# Substitutions in a minibinder against a DUF5675 protein

The target is the DUF5675 domain-containing protein of Thermoflexibacter ruber.

Target sequence: MKAYKVEGIYCIQQEEKKEGIDSCKVILNVYHRVSGKPITNGTAFFSNVLKIEILNGQAIGNIPVGKYDIGITNLNSLPFSIKGLKLINKKLVVINCYLGNSLQF

Starting binder sequence: SLLAFAAEDIRQAARKLRETGKPISFEIVMAARAGEEPEEEEFVFRGKNGDLPVILKSSASPEEREAEARVVREEKARFAAQ

In silico complex, binder last:
Amino acid sequence: MKAYKVEGIYCIQQEEKKEGIDSCKVILNVYHRVSGKPITNGTAFFSNVLKIEILNGQAIGNIPVGKYDIGITNLNSLPFSIKGLKLINKKLVVINCYLGNSLQF
Amino acid sequence: SLLAFAAEDIRQAARKLRETGKPISFEIVMAARAGEEPEEEEFVFRGKNGDLPVILKSSASPEEREAEARVVREEKARFAAQ
Repeated sequence: MKAYKVEGIYCIQQEEKKEGIDSCKVILNVYHRVSGKPITNGTAFFSNVLKIEILNGQAIGNIPVGKYDIGITNLNSLPFSIKGLKLINKKLVVINCYLGNSLQF
Repeated sequence: SLLAFAAEDIRQAARKLRETGKPISFEIVMAARAGEEPEEEEFVFRGKNGDLPVILKSSASPEEREAEARVVREEKARFAAQ
């Protein structure tokens, strides 16, 4: 039997939002990569300045503009992070995150 | 491949572009490994209501990507059979 790590992968969609005061609207949709099912509970960390709870596979917030490392914690997944993401005023950023895990064959 | 993995996300982004007409930037990233710079590739999906540019980023070698894709495909098949 061999064990393999399946890495996390993410997709970012950015579009204009007409409103915002030095903030970016962020929607994180968080899934298990293999099953495709939502990760129903967890926490998203924006560097060490903000955290948003993941509820029903989703974390939503208006995040101050800046450059962030986004970390996601969940009991059954490998560590997942997005490094150096620049969040810009008056943008909507949708990030679909597919968290990896160790697989044993 | 990364494009095959994210096919539904690409379709959804293209549908949203078609429905709203708003510019959408779209990027797919395999989680980067420490100390490695990801390779970038750009594709354009053309449609009746505009083009969807898609940027792919990965620090995995082509061989590693193929091996991982095979493992993921096999596990998805086992999961679907339950």

All structures and effects described here are computational predictions, and none has been confirmed by experiment.

(1) The starting binder, the initial reference, receives D to E at position 9, A to N at 32 and A to E at 34. Its helical D9 contacts target C11 and hydrogen-bonds to target N96 and Y98; neither loop alanine has a steady contact. The predicted effect is weaker binding. E9 keeps the hydrogen bonds but leans on target N96 instead of C11, and binder F5 leaves target R33. Poorer helix packing may be responsible.

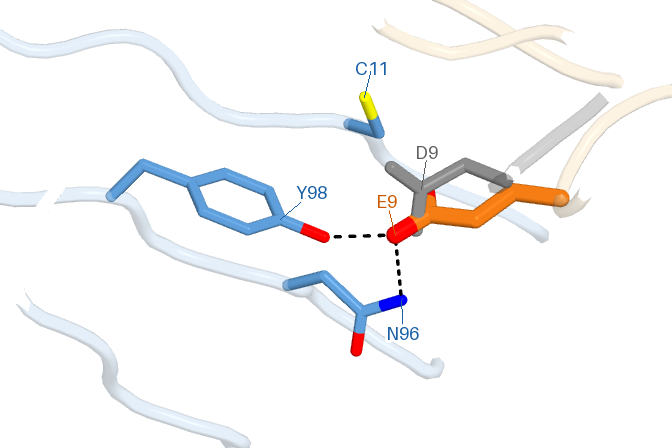
D to E at position 9 beside target C11, N96 and Y98, with the old side chain gray, the new one orange and target residues blue. Dashes in these pictures mark polar contacts in a single prediction; the description keeps to bonds found in a majority of the models.

(2) This mutant combines E to G at position 27, R to H at 33 and K to Q at 76. Binder E27 pairs its strand backbone with target I12, binder R33 grazes target E7, and helical K76 rests on target V34. Together, the substitutions appear to disfavor predicted binding. G27 keeps the pairing, but the other two positions disengage and the binder shifts. Flexible glycine may loosen the strand.

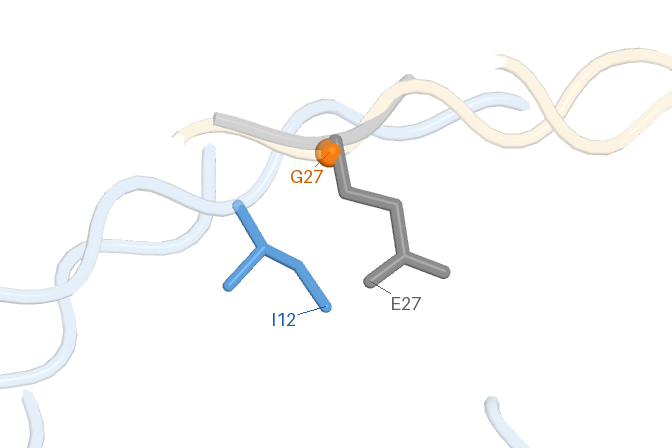
E to G at position 27, with target I12.

(3) The substitutions are D to E at position 9, F to M at 26 and A to N at 32. In the binder strand, F26 lies against target C11 and Q13. This set seems favorable to modelled binding and becomes the reference. The binder shifts, E9 retains the partners of D9, and M26 contacts only target Q13. Comparison with mutant 1 suggests that pliable methionine helps, that E34 was harmful, or both.

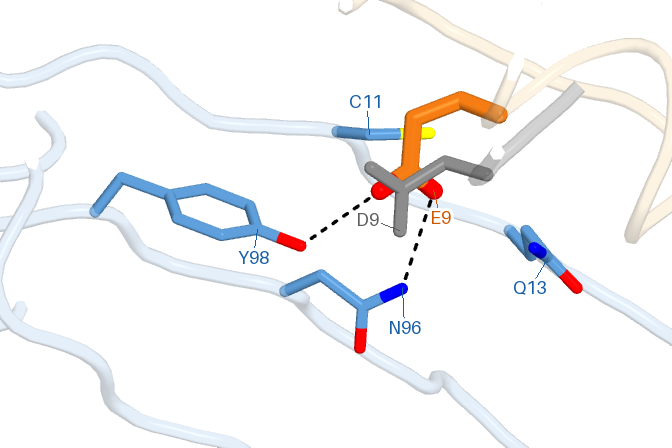
D to E at position 9, with target C11, Q13, N96 and Y98.

(4) Next come F to D at position 5, S to P at 25 and A to S at 31. Helical F5 sits against target I9, Y10 and Y98, S25 pairs with the backbone of target Q14, and A31 brushes target E7. The combination is expected to disfavor complex formation strongly. No reliable arrangement emerges, plausibly because aspartate brings charge to a hydrophobic patch and proline lacks the amide hydrogen used in strand pairing.

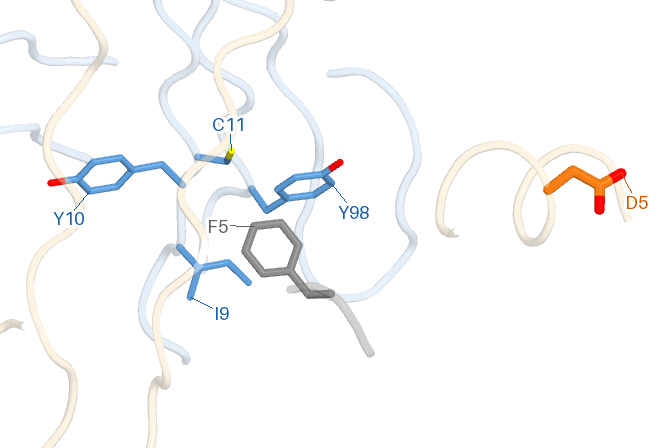
F to D at position 5, overlaid on the reference pose, with target I9, Y10, C11 and Y98.

(5) This mutant carries P to E at position 23, M to H at 26 and A to E at 34. Loop residue P23 skims target Q14 to E16, M26 contacts target Q13, and A34 has no steady partner. Versus the reference, it is predicted to bind far worse. Its placement is uncertain, but E23 could repel the target glutamates, and polar histidine may pack less well than methionine.

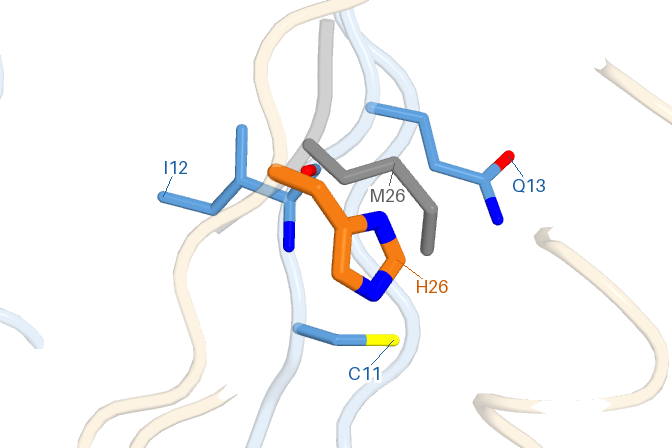
M to H at position 26, with target C11, I12 and Q13.

(6) The first helix receives F to V at position 5, E to S at 9 and A to S at 13. F5 covers target I9, Y10 and Y98, E9 bonds to target N96 and Y98, and A13 grazes target Q13. Once these substitutions are made, the modelled interaction is severely undermined. In a shifted pose, V5 trades target Y10 for R33, S9 keeps its partners, and S13 bonds to target Q13. Smaller side chains may fill the interface poorly despite these contacts.

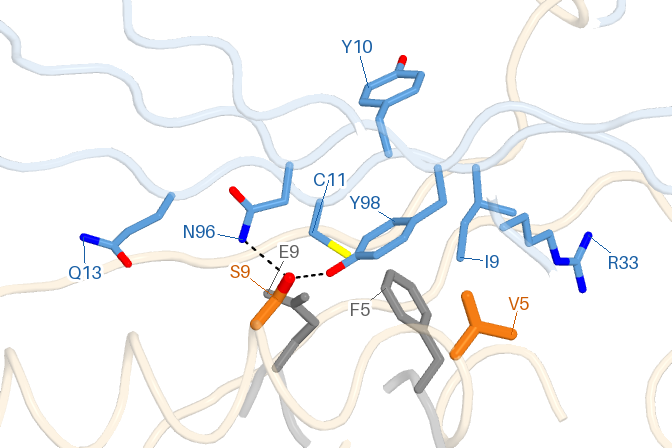
E to S at position 9 and F to V at 5, with target residues including I9, Y10, N96 and Y98.

(7) The substitutions are S to T at position 25, S to D at 61 and E to Q at 68. Only S25 steadily engages the target, through the backbone of Q14. The computed effect is stronger binding, and this mutant becomes the reference. T25 keeps the pairing, while binder N32 gains contacts with target Y10 and the S81 backbone. Threonine's preference for strands may contribute, although its effect is not isolated.

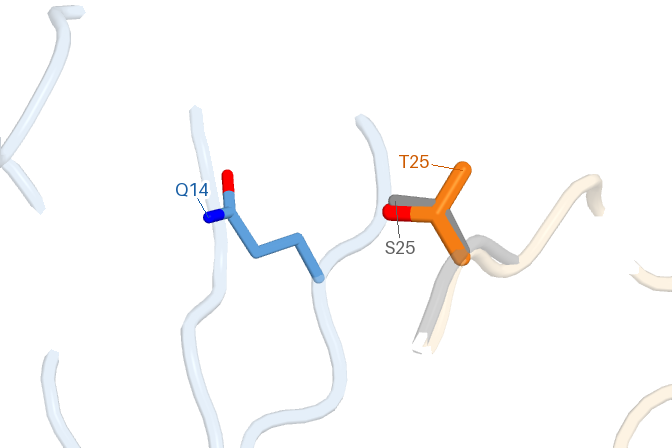
S to T at position 25, with target Q14.

(8) A to V at position 31 alters a loop residue with no steady target contact. Taken on its own, it appears to favor predicted binding and joins the reference. V31 also lacks a steady partner, and binder L2 leaves target R33, so the contacts do not explain the gain.

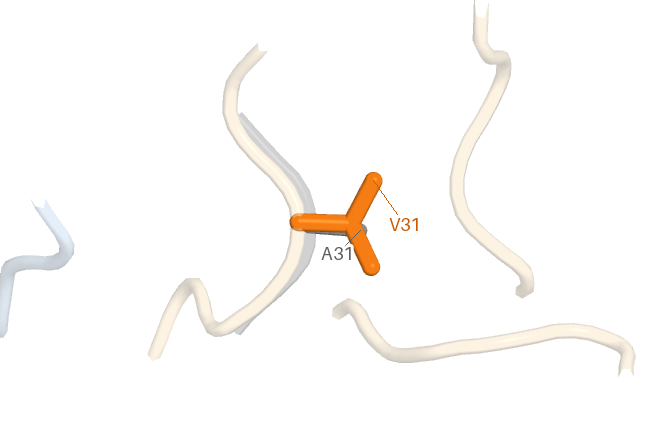
A to V at position 31, with no target residue close enough to draw.

(9) This mutant combines E to D at position 9, P to G at 23 and I to V at 24. E9 engages target C11, N96 and Y98, while in the loop P23 skims target Q14 and E15 and I24 rests on target Q13. The set seems highly unfavorable to computed binding. No dependable pose results. Since aspartate made the same contacts in the starting binder, a looser loop is a plausible cause.

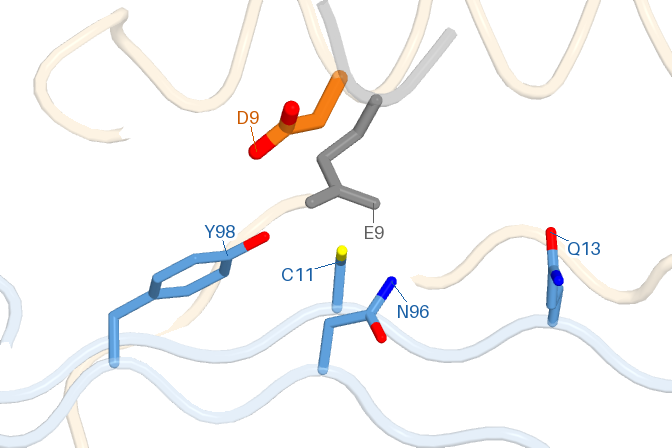
E to D at position 9, with target C11, Q13, N96 and Y98.

(10) Q to T at position 12 replaces a helix residue that hydrogen-bonds to target Q13 and N96. It is predicted to disfavor complex formation strongly. T12 makes neither bond, and the binder shifts, with F5 leaving target I9 and Y10 and M26 leaving target Q13. Threonine is probably too short to span the gap.

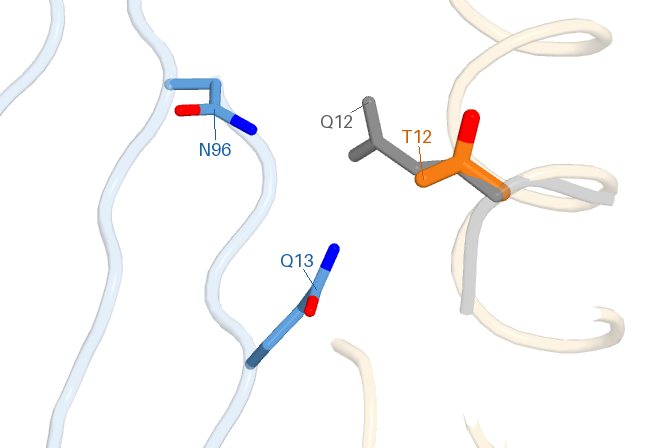
Q to T at position 12, with target Q13 and N96.

(11) The substitutions are L to E at position 2, E to Q at 9 and K to Y at 22. Helical L2 touches target I9, E9 bonds to target N96 and Y98, and loop residue K22 brushes target E15. Versus the reference, the mutant is expected to bind far worse. It cannot be placed reliably. Charge beside target I9, or weaker hydrogen bonds from a neutral amide, could be responsible.

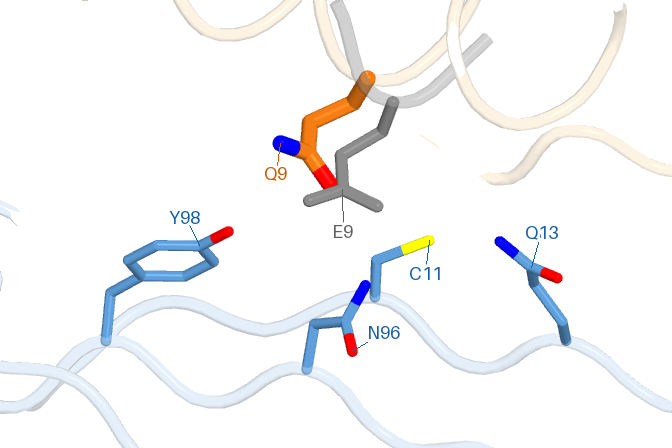
E to Q at position 9, overlaid on the reference pose, with target C11, Q13, N96 and Y98.

(12) The loops receive K to E at position 22, R to K at 33 and A to M at 34. Binder K22 grazes target E15, binder R33 grazes target K5 and E7, and A34 has no steady partner. With these in place, the predicted interaction is greatly undermined. E22 gains a salt bridge to target K18, but binder F5 leaves target Y10 and binder N32 loses its bond to target G8. These losses may outweigh the new ion pair.

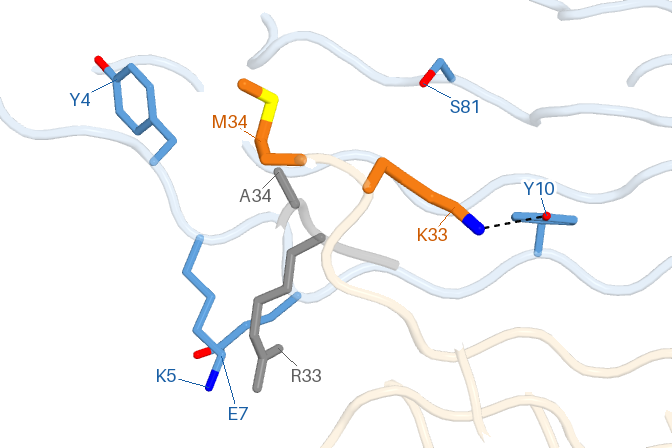
R to K at position 33 and A to M at 34, with target Y4, K5, E7, Y10 and S81.

(13) This mutant carries A to T at position 13, I to W at 28 and N to F at 32. A13 skims target Q13, strand residue I28 contacts target C11, and N32 lies on target Y10 while bonding to the G8 and S81 backbones. The expected effect is much weaker binding. No trustworthy pose is found. Phenylalanine cannot supply asparagine's side-chain hydrogen bonds, and tryptophan may crowd target C11.

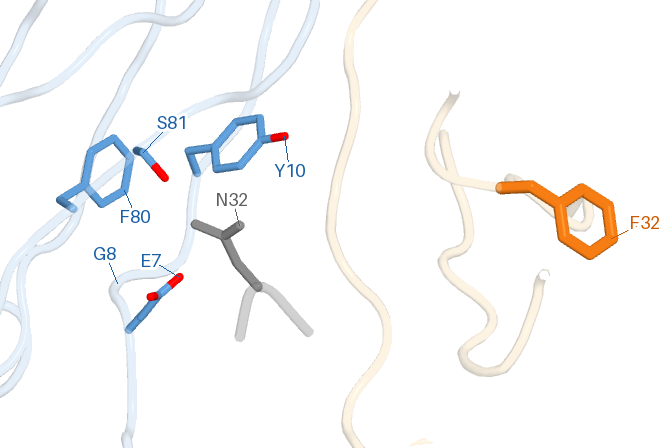
N to F at position 32, overlaid on the reference pose, with target E7, G8, Y10, F80 and S81.

(14) The substitutions are I to V at position 24, E to M at 27 and R to K at 33. I24 contacts target Q13, E27 pairs with target I12, and binder R33 brushes target K5 and E7. Together they appear to disfavor modelled binding strongly. V24 and M27 make only glancing contact, K33 has no steady partner, and binder F5 and N32 both leave target Y10. Lost strand pairing may contribute, as may K33, which mutant 12 shares.

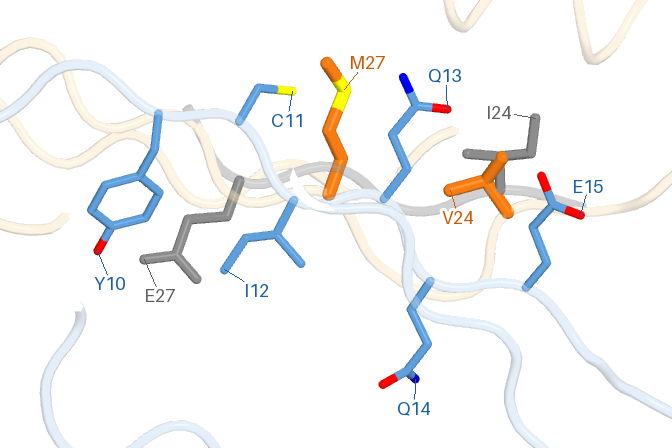
E to M at position 27 and I to V at 24, with target Y10 through E15.

(15) This mutant combines Q to S at position 12, T to N at 25 and E to M at 27. Q12 bonds to target Q13 and N96, while T25 and E27 pair with target Q14 and I12. The set seems very unfavorable to predicted binding. The pose is unresolved; serine may lack the necessary reach, and asparagine suits strands less well than threonine.

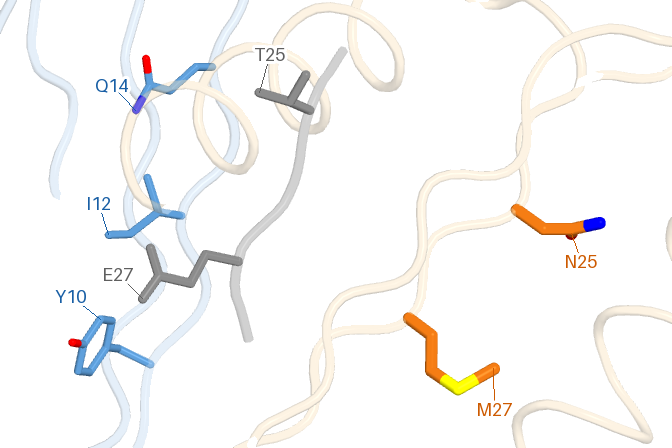
T to N at position 25 and E to M at 27, overlaid on the reference pose, with target Y10, I12 and Q14.

(16) I to Y at position 24 replaces the loop residue resting on target Q13. It is predicted to disfavor complex formation by a wide margin. Y24 reaches target Q13 and E15, but binder F5 leaves target I9 and Y10, and binder M26 leaves target Q13. The larger ring may gain local contact at the expense of packing elsewhere.

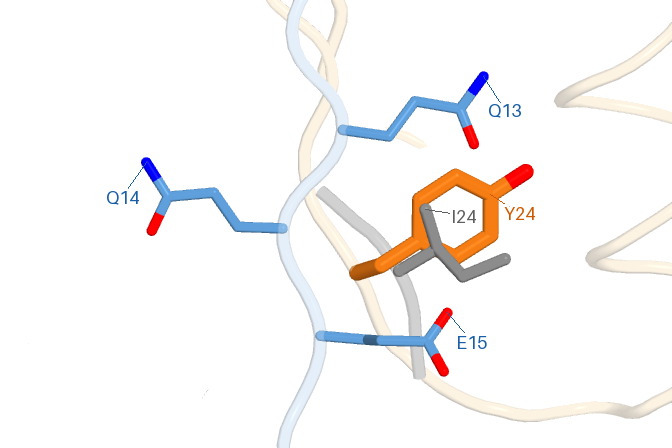
I to Y at position 24, with target Q13, Q14 and E15.

The best design is mutant 8, which has a confidently modelled interface and is predicted to bind far better than the starting binder. It carries E9, T25, M26, V31, N32, D61 and Q68.

Final binder sequence: SLLAFAAEEIRQAARKLRETGKPITMEIVMVNRAGEEPEEEEFVFRGKNGDLPVILKSSADPEEREAQARVVREEKARFAAQ

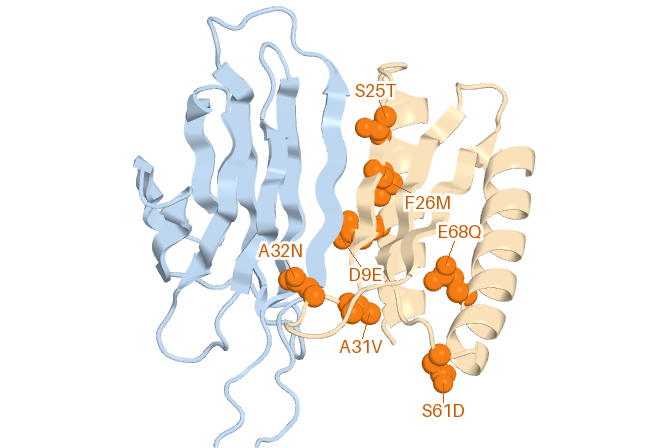
The final complex, with the target pale blue, the binder pale orange and side chains that differ from the start as orange spheres.

The predictions favor a binder whose strand pairs through positions 25, 27 and 29 with target Q14, I12 and Y10, supported by medium-sized hydrophobic side chains at 24, 26 and 28 against target Q13 and C11. On the helix, they favor leucine at 2 near target I9, an aromatic ring at 5 over target I9, Y10 and Y98, and long polar residues at 9 and 12 that between them reach target N96, Y98 and Q13. In the loop after the strand, they favor valine at 31 and an asparagine at 32 that bonds to the target backbone. The clearest things to avoid are threonine at 12 and tyrosine at 24. Evidence from combined substitutions also cautions against charge at 2 or 5, glycine or proline in the strand, and bulky rings at 28 or 32.